Shaping an antibody interface against a HicA family toxin

A tyrosine on a loop of the target, next to a proline and flanked by aliphatic side chains, was the landmark of this binding site. The target was a bacterial HicA family toxin from a type II toxin-antitoxin system, and the binder was an antibody Fv. All structures and binding effects described here were inferred by computation, not observed.

Target sequence: MPPRLPRDISGEDFVRLLRPYGFRLVRQHGSHIRLTAVIDGVERHVTVPRHSGLRVGTLSSIVQQVAGYLGVERDALIDELIG

Starting design: VH: QVQLVQSGAEVKKPGSSVKVSCKASGYTFSYAAIHWVRQAPGQGLEWIGYILALIGLTEYNQKFKDKATITADESTNTAYMELSSLRSEDTAVYYCARIKGDSGYWGQGTLVTVSS VL: DIQMTQSPSTLSASVGDRVTITCSASSSVNFLHWYQQKPGKAPKLLIYTVDKLQSGVPARFSGSGSGTEFTLTISSLQPDDFATYYCHQGDATPYTFGQGTKVEVK

Predicted complex (target, then binder):
Amino acid sequence: MPPRLPRDISGEDFVRLLRPYGFRLVRQHGSHIRLTAVIDGVERHVTVPRHSGLRVGTLSSIVQQVAGYLGVERDALIDELIG
Amino acid sequence: QVQLVQSGAEVKKPGSSVKVSCKASGYTFSYAAIHWVRQAPGQGLEWIGYILALIGLTEYNQKFKDKATITADESTNTAYMELSSLRSEDTAVYYCARIKGDSGYWGQGTLVTVSS
Amino acid sequence: DIQMTQSPSTLSASVGDRVTITCSASSSVNFLHWYQQKPGKAPKLLIYTVDKLQSGVPARFSGSGSGTEFTLTISSLQPDDFATYYCHQGDATPYTFGQGTKVEVK
């Protein structure tokens, strides 16, 4: 059974879920939050929309990007983030 | 089923160190942070820090940065916390935990008693 | 650091009572959780993210609030509910707990 992505998580709440994975706020512009992590010595960036409910497609795309940086499967990361 | 099993109680003298273990099962160990929390006798809960083994990331409560060292061994799915320069006020139950969303899994606790 | 202050520190109640415990945060939090702890046992998660009931937790437990003010409610206290309750914020490190509220037999 594929893991479910939440429909009502805010961008700001999702940012907090990414903290244990090393992502920190670098910059915030109106509707978007830019996060940075250093993974295997390489600086990686992700942008998260701020609004109160992230669309499933947007959340899925961000999780795929983060999973790629971490070298893990997207579905496994969803399970640990949202679970 | 997610399970966290901790090492047994320890009695230590002041000035010594102790290493508490937390063996995890039932999930992909490296993908979730393991937190350490202490509770002194008759007192509340204090967060010490966590480790995410996937990237070797630790973050500590500033209060404990010179007291606790958190590590993990992915080959045995075990997290460790070492407490150094033990004093009587370090006497407490130490818990490991996965603390996230709809999942709250805690180890059974490890009593560390520091007495002369 | 975000301070979490619970009220009351101790609460005497009888079976059947409606019990309300409050938690005040020194700054706005979203990841506010409630734990129950009995002597000699690890904390048990009751409510996560303000108002979401953990699996296996009785429906008499509920959470509410937003911003800096949060409430745990037990609609009709049962004998199994005499315990200490802690709120906990997962928004910012250091993650912090309230000082606890002991619910004891009147």

Antibody residues carry the prefix H: (heavy) or L: (light) and are numbered sequentially along each chain. Residues without a prefix belong to the target.

In the starting model, that tyrosine, Tyr21, lay against H:Leu52 and H:Ile55, while H:Tyr50 and H:Leu57 covered Pro20 and H:Leu54 met Leu70 and Val72. Around this nonpolar patch, salt bridges joined H:Glu59 to Arg19 and Arg24, H:Arg98 and H:Lys100 to Glu80, and L:Asp91 to Arg16. Each round mutated the best design so far, called the baseline, and was judged against it.

Round 1 combined H:Glu59Pro with H:Asp102Glu. H:Glu59 had paired with Arg19 and Arg24, whereas H:Asp102 only grazed Ile82 and Gly83. Predicted affinity decreased sharply, and the variant could not be placed reliably on the target. Proline removes the charge and restricts the backbone, making it the likelier cause, although neither mutation was tested alone.

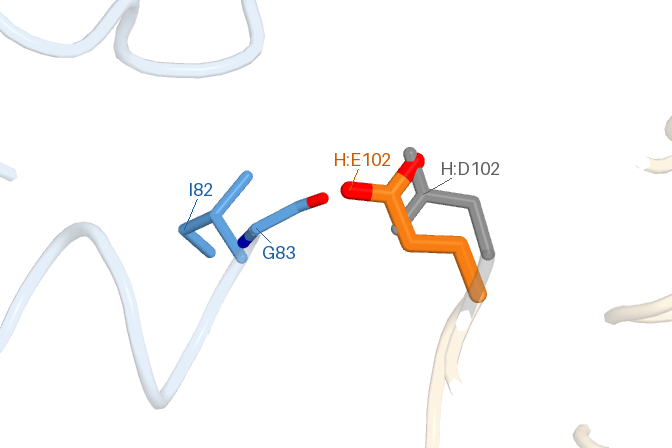
H:Asp102Glu near Ile82 and Gly83, overlaid on the baseline pose, with the old side chain in gray, the new one in orange and target residues in blue. These views use one predicted model apiece and draw its polar contacts as dashes; the text follows the consensus of the predictions, so the two can differ.

Round 2 introduced H:Asp102Lys and L:Asn30Asp. The heavy-chain aspartate sat at the edge of Ile82 and Gly83, and the light-chain asparagine hydrogen-bonded to Asp13. Predicted affinity increased, and both mutations entered the baseline. H:Lys102 rested on Gly83 and hydrogen-bonded to its backbone, while H:Lys100 stopped packing against Glu80. L:Asp30 gained a salt bridge to Arg16 but lay against the like-charged Asp13. A lysine plausibly suited the target's acidic C-terminal end better than an aspartate, though this round could not divide the credit.

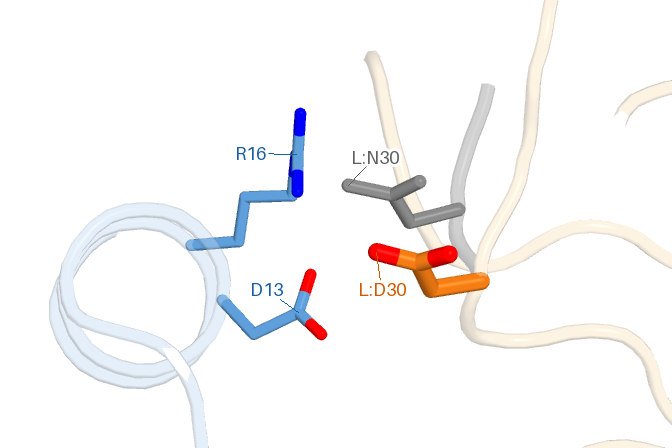
L:Asn30Asp with Asp13 and Arg16.

Round 3 tested H:Tyr31Leu and L:Asp30Glu. The tyrosine lay across Val72 and Ala76, with a backbone hydrogen bond to Tyr21, and the aspartate bridged to Arg16. The pair decreased predicted affinity and was dropped. H:Leu31 kept the tyrosine's contacts and reached Glu80, but L:Glu30 lost the salt bridge while staying near Asp13. Uncompensated repulsion may have been responsible, as may the loss of the aromatic ring.

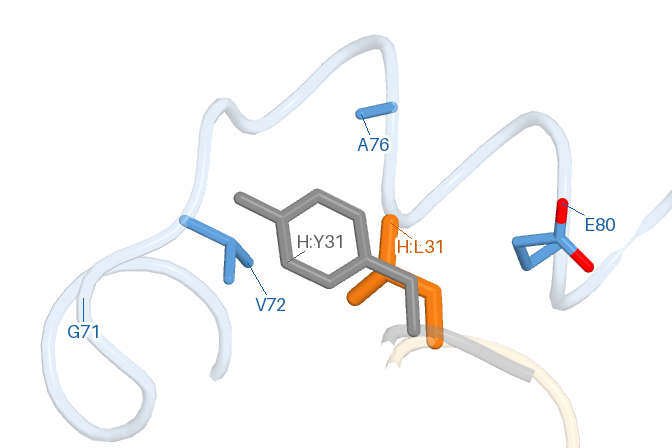
H:Tyr31Leu with Gly71, Val72, Ala76 and Glu80.

Round 4 made the single mutation H:Ile55Leu, at a residue that leaned on Tyr21. A large decrease in predicted affinity followed. The leucine still met Tyr21 and added Leu70, and H:Leu57 also reached Tyr21, so the contacts did not explain the loss.

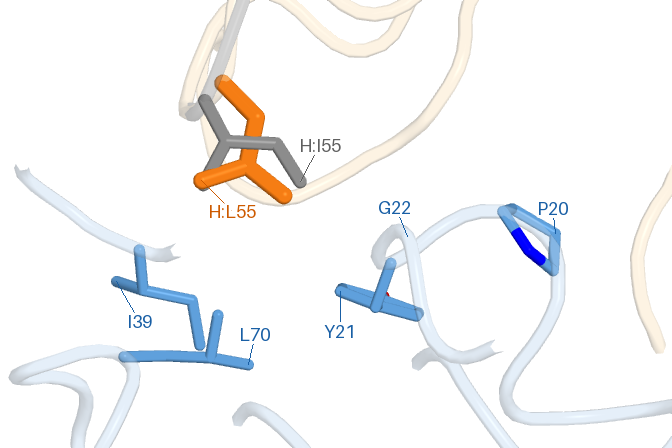
H:Ile55Leu with Pro20, Tyr21, Ile39 and Leu70.

Round 5 paired H:Leu52Ile with H:Leu54Phe. The first leucine touched Tyr21, and the second touched Leu70 and Val72. Predicted affinity fell steeply, leaving no trustworthy model of the complex. Both replacements were hydrophobic, so shape was the more probable difficulty: isoleucine branches closer to the backbone, and phenylalanine needs more room.

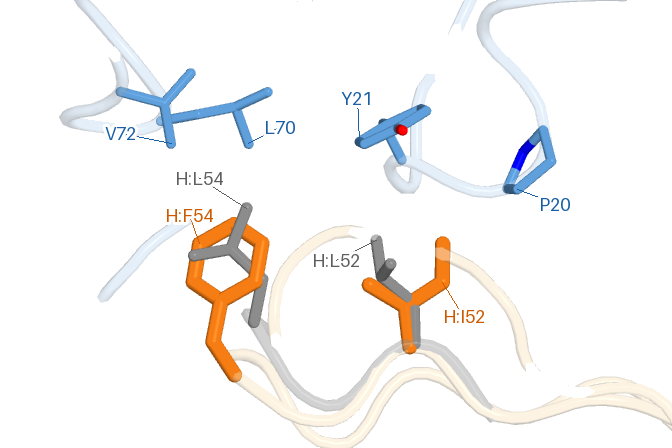
H:Leu52Ile and H:Leu54Phe overlaid on the baseline pose, with Pro20, Tyr21, Leu70 and Val72.

In round 6, H:Tyr31Arg replaced the ring that covered Val72 and Ala76. This greatly decreased predicted affinity, and the binding orientation became uncertain. Although Glu80 offered an opposite charge nearby, the immediate surface was nonpolar and probably a poor match for a guanidinium group.

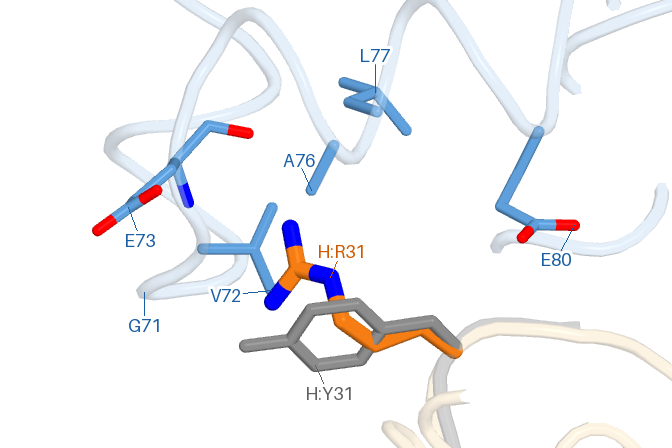
H:Tyr31Arg overlaid on the baseline pose, with Val72, Glu73, Ala76 and Glu80.

Round 7 examined H:Leu52Phe, changing a leucine in contact with Tyr21. Predicted affinity dropped far below the baseline, and no dependable pose emerged. Aromatic rings can stack favorably, but the space beside Tyr21 may have been too confined for a rigid phenyl group.

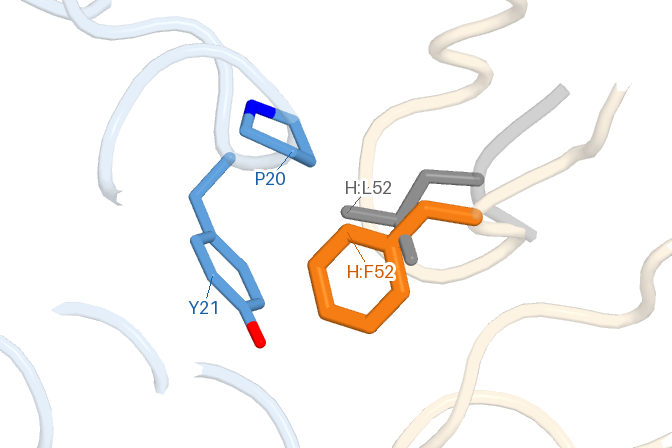
H:Leu52Phe with Pro20 and Tyr21.

Round 8 joined H:Tyr31Phe to H:Ser103Phe. The tyrosine side chain contacted Val72 and Ala76, while the serine had no consistent partner. The result was a decrease in predicted affinity. H:Phe31 preserved the old contacts and added Glu80, and H:Phe103 settled against Asp79, Glu80 and Gly83. Nearby, H:Lys100 reached Leu81 and H:Lys102 bridged to Asp79. These gains did not account for the outcome; losing the tyrosine hydroxyl or shielding acidic groups from water may have outweighed them.

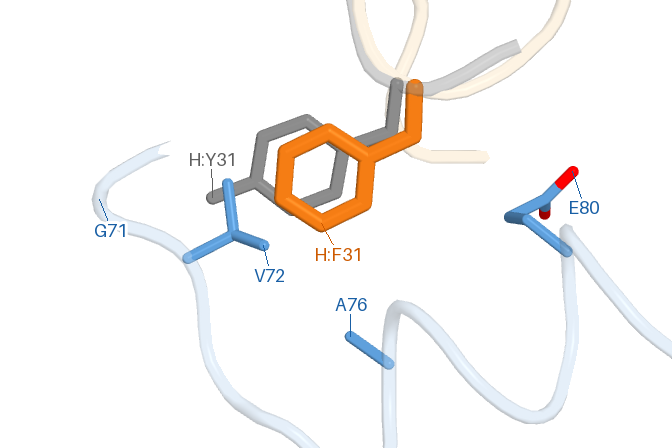
H:Tyr31Phe with Gly71, Val72, Ala76 and Glu80.

Round 9 altered the light chain with L:Phe31Leu and L:Asp91Asn. The phenylalanine spanned Asp13, Arg16 and Leu17, and the aspartate formed a salt bridge with Arg16 while lying close to Asp13. Predicted affinity decreased markedly, and the complex could not be modelled with confidence. A neutral amide cannot maintain a salt bridge, and leucine may have been too short to cover the same stretch of helix. Either could have contributed.

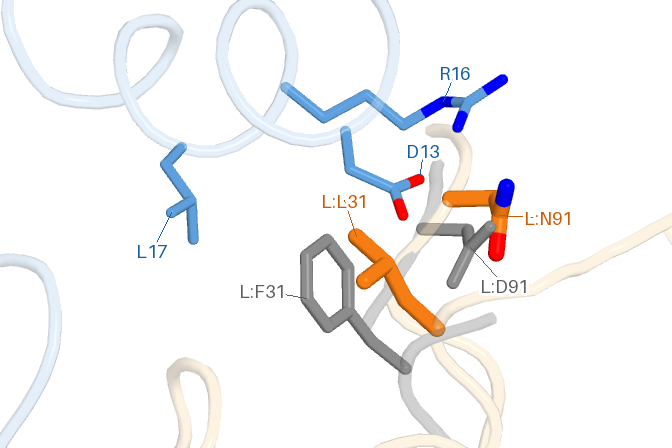
L:Phe31Leu and L:Asp91Asn with Asp13, Arg16 and Leu17.

Round 10 brought together H:Arg98Tyr and L:Tyr95Phe. The arginine was paired with Glu80, and the tyrosine only brushed Arg19. There was a large decrease in predicted affinity, with no settled binding geometry. Removal of the ion pair seemed the stronger explanation, although a role for the light-chain hydroxyl could not be excluded.

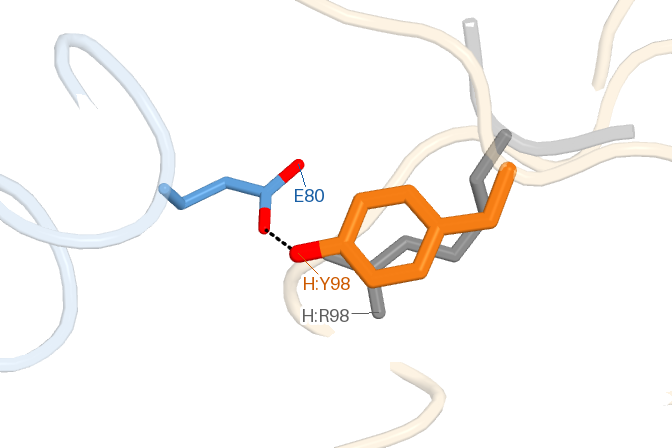
H:Arg98Tyr with Glu80.

Round 11 introduced L:Phe31Met and L:Gly90Tyr. The phenylalanine lay over Asp13, Arg16 and Leu17, and the glycine made no lasting contact. Together they increased predicted affinity, and both were carried forward. L:Met31 covered the same residues, while L:Tyr90 lightly touched Arg16, Leu17 and Pro20. Elsewhere, H:Tyr27 and H:Tyr31 gained contact with Glu80 and H:Ala33 with Pro20, and L:Asp30 ceased to pack against Asp13. The tyrosine may have filled spare space beside the flexible methionine and adjusted how the Fv sat, but their separate effects were unknown.

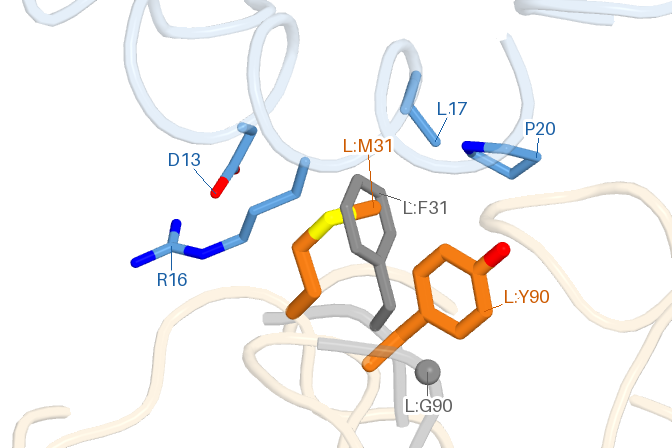
L:Phe31Met and L:Gly90Tyr with Asp13, Arg16, Leu17 and Pro20.

Round 12 tested H:Ala32Asn, where the alanine rested against Glu80. Predicted affinity decreased severely, and the variant had no reliable placement. A position that accommodated a methyl group probably lacked the room or the hydrogen-bonding partners for an amide.

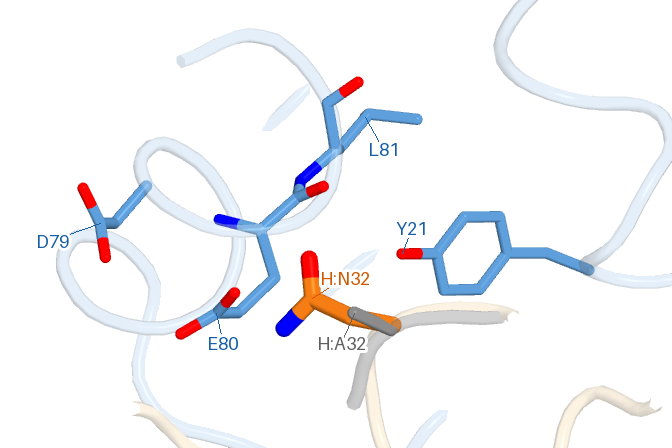
H:Ala32Asn overlaid on the baseline pose, with Tyr21, Asp79, Glu80 and Leu81.

Round 13 applied H:Leu52Met and H:Leu57Phe to leucines that contacted Tyr21 and Pro20, respectively. The variant showed a large decrease in predicted affinity. H:Met52 touched both Pro20 and Tyr21, and H:Phe57 touched Pro20 and Arg24. H:Lys100 gained a salt bridge to Glu80, while H:Tyr27 lost its contact there. These changes gave no clear explanation, though the longer side chains may have fitted the loop less comfortably.

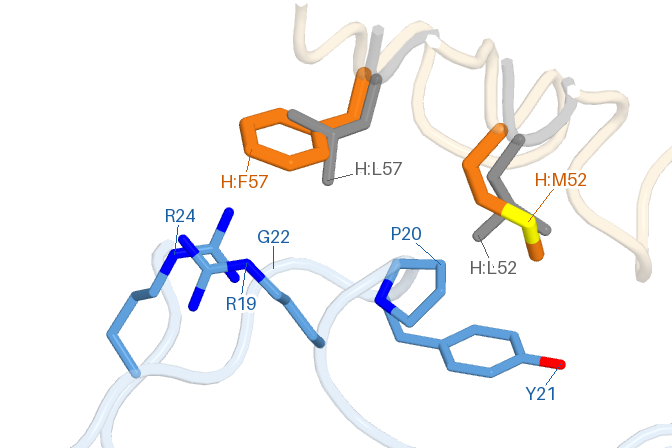
H:Leu52Met and H:Leu57Phe with Arg19, Pro20, Tyr21 and Arg24.

Round 14 changed two residues resting on Pro20, through H:Tyr50Val and H:Leu57Trp. Predicted affinity fell sharply, and no convincing complex was obtained. Proline packs well against aromatic rings, so valine may have left a gap, while tryptophan may have crowded the loop.

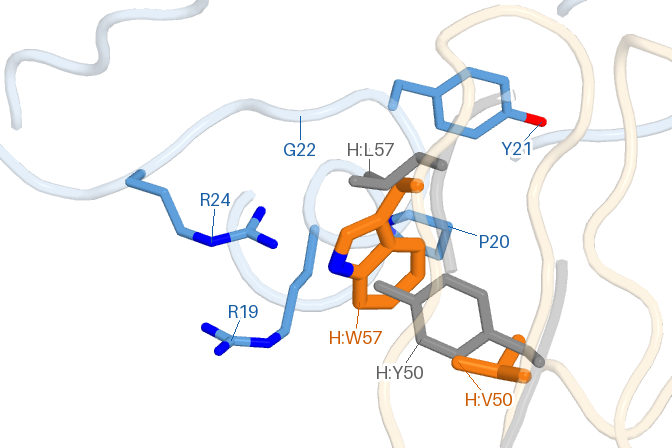
H:Tyr50Val and H:Leu57Trp overlaid on the baseline pose, with Arg19, Pro20, Tyr21 and Arg24.

Round 15 made the reversion L:Asp30Asn. The aspartate bridged to Arg16 and sat near Glu12 and Asp13. Predicted affinity increased, and this variant became the baseline. The asparagine only skimmed those residues, suggesting that relief from repulsion was worth more than the salt bridge. The result also pointed to H:Asp102Lys as the source of the gain in round 2, although the neighboring light-chain residues had since changed.

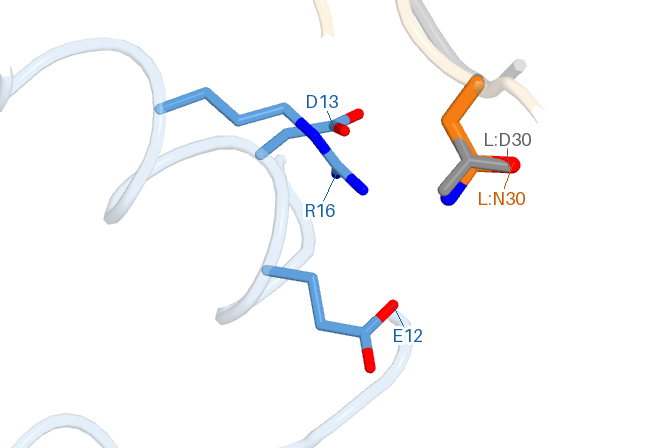
L:Asp30Asn with Glu12, Asp13 and Arg16.

Round 16 repeated H:Ile55Leu in the current baseline, where the isoleucine still contacted Tyr21. Predicted affinity was essentially unchanged, and isoleucine was retained. As before, the leucine met Tyr21 and Leu70 and H:Leu57 reached Tyr21; this time H:Ala32 also gained contact with Glu80. The contrast with round 4 suggested that the mutation's effect depended on the surrounding sequence, for reasons the contacts left unclear.

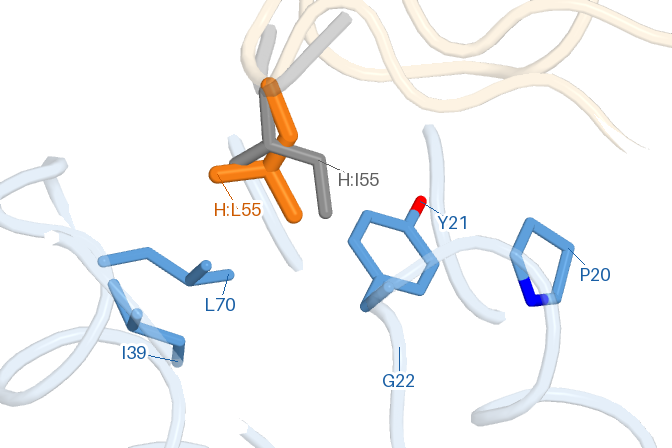
H:Ile55Leu with Pro20, Tyr21, Ile39 and Leu70.

Round 17 combined H:Leu57Trp with L:Met31Ser. The leucine lay on Pro20, and the methionine on Asp13, Arg16 and Leu17. The combination greatly decreased predicted affinity and left the pose unresolved. Serine probably gave up packing along the helix, and tryptophan may again have been too bulky.

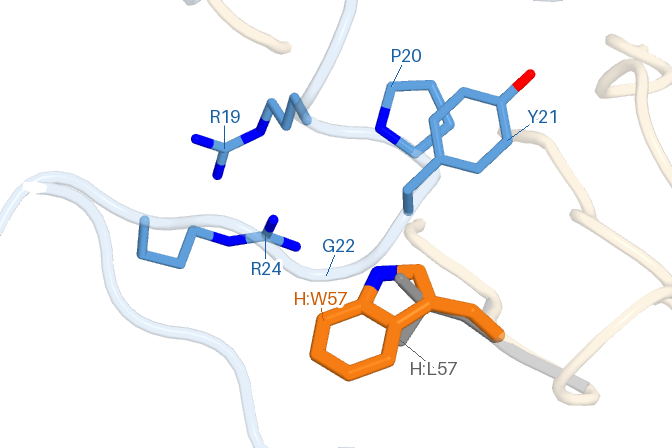
H:Leu57Trp overlaid on the baseline pose, with Arg19, Pro20, Tyr21 and Arg24.

The best design was the baseline established in round 15, which differed from the start by H:Asp102Lys, L:Phe31Met and L:Gly90Tyr. Its predicted affinity was far higher than that of the starting design, and its interface was modelled with confidence.

Final design: VH: QVQLVQSGAEVKKPGSSVKVSCKASGYTFSYAAIHWVRQAPGQGLEWIGYILALIGLTEYNQKFKDKATITADESTNTAYMELSSLRSEDTAVYYCARIKGKSGYWGQGTLVTVSS VL: DIQMTQSPSTLSASVGDRVTITCSASSSVNMLHWYQQKPGKAPKLLIYTVDKLQSGVPARFSGSGSGTEFTLTISSLQPDDFATYYCHQYDATPYTFGQGTKVEVK

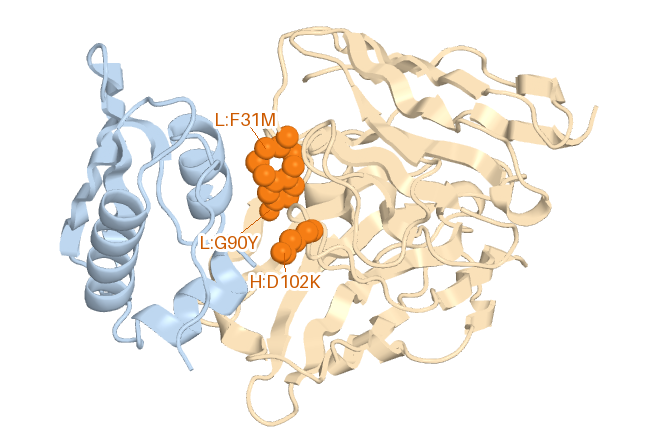
The whole final complex, with the target in pale blue, the binder in pale orange and the side chains that differ from the start as orange spheres.

Against this target, the predictions favored a closely fitted hydrophobic center: H:Tyr50 and H:Leu57 on Pro20, H:Leu52 and H:Ile55 on Tyr21, and H:Leu54 on Leu70 and Val72. Beside it, they preferred tyrosine at H:31, over Val72 and Ala76, and a small alanine at H:32. Every variant with a bulkier residue at H:52, H:54 or H:57 lost much predicted affinity, though only H:Leu52Phe was tested alone.

Around that center, the predictions favored complementary charge, with H:Glu59 facing Arg19 and Arg24, L:Asp91 facing Arg16, H:Arg98 facing Glu80, and H:Lys100 and H:Lys102 at the target's C-terminal end. Along the helix bearing Arg16, they preferred L:Met31 and L:Tyr90 as a pair, with a neutral asparagine at L:30. They argued against removing the salt bridges at H:59, H:98 and L:91, placing arginine over Val72 and Ala76, crowding the Tyr21 loop, or setting an acid at L:30 beside Glu12 and Asp13.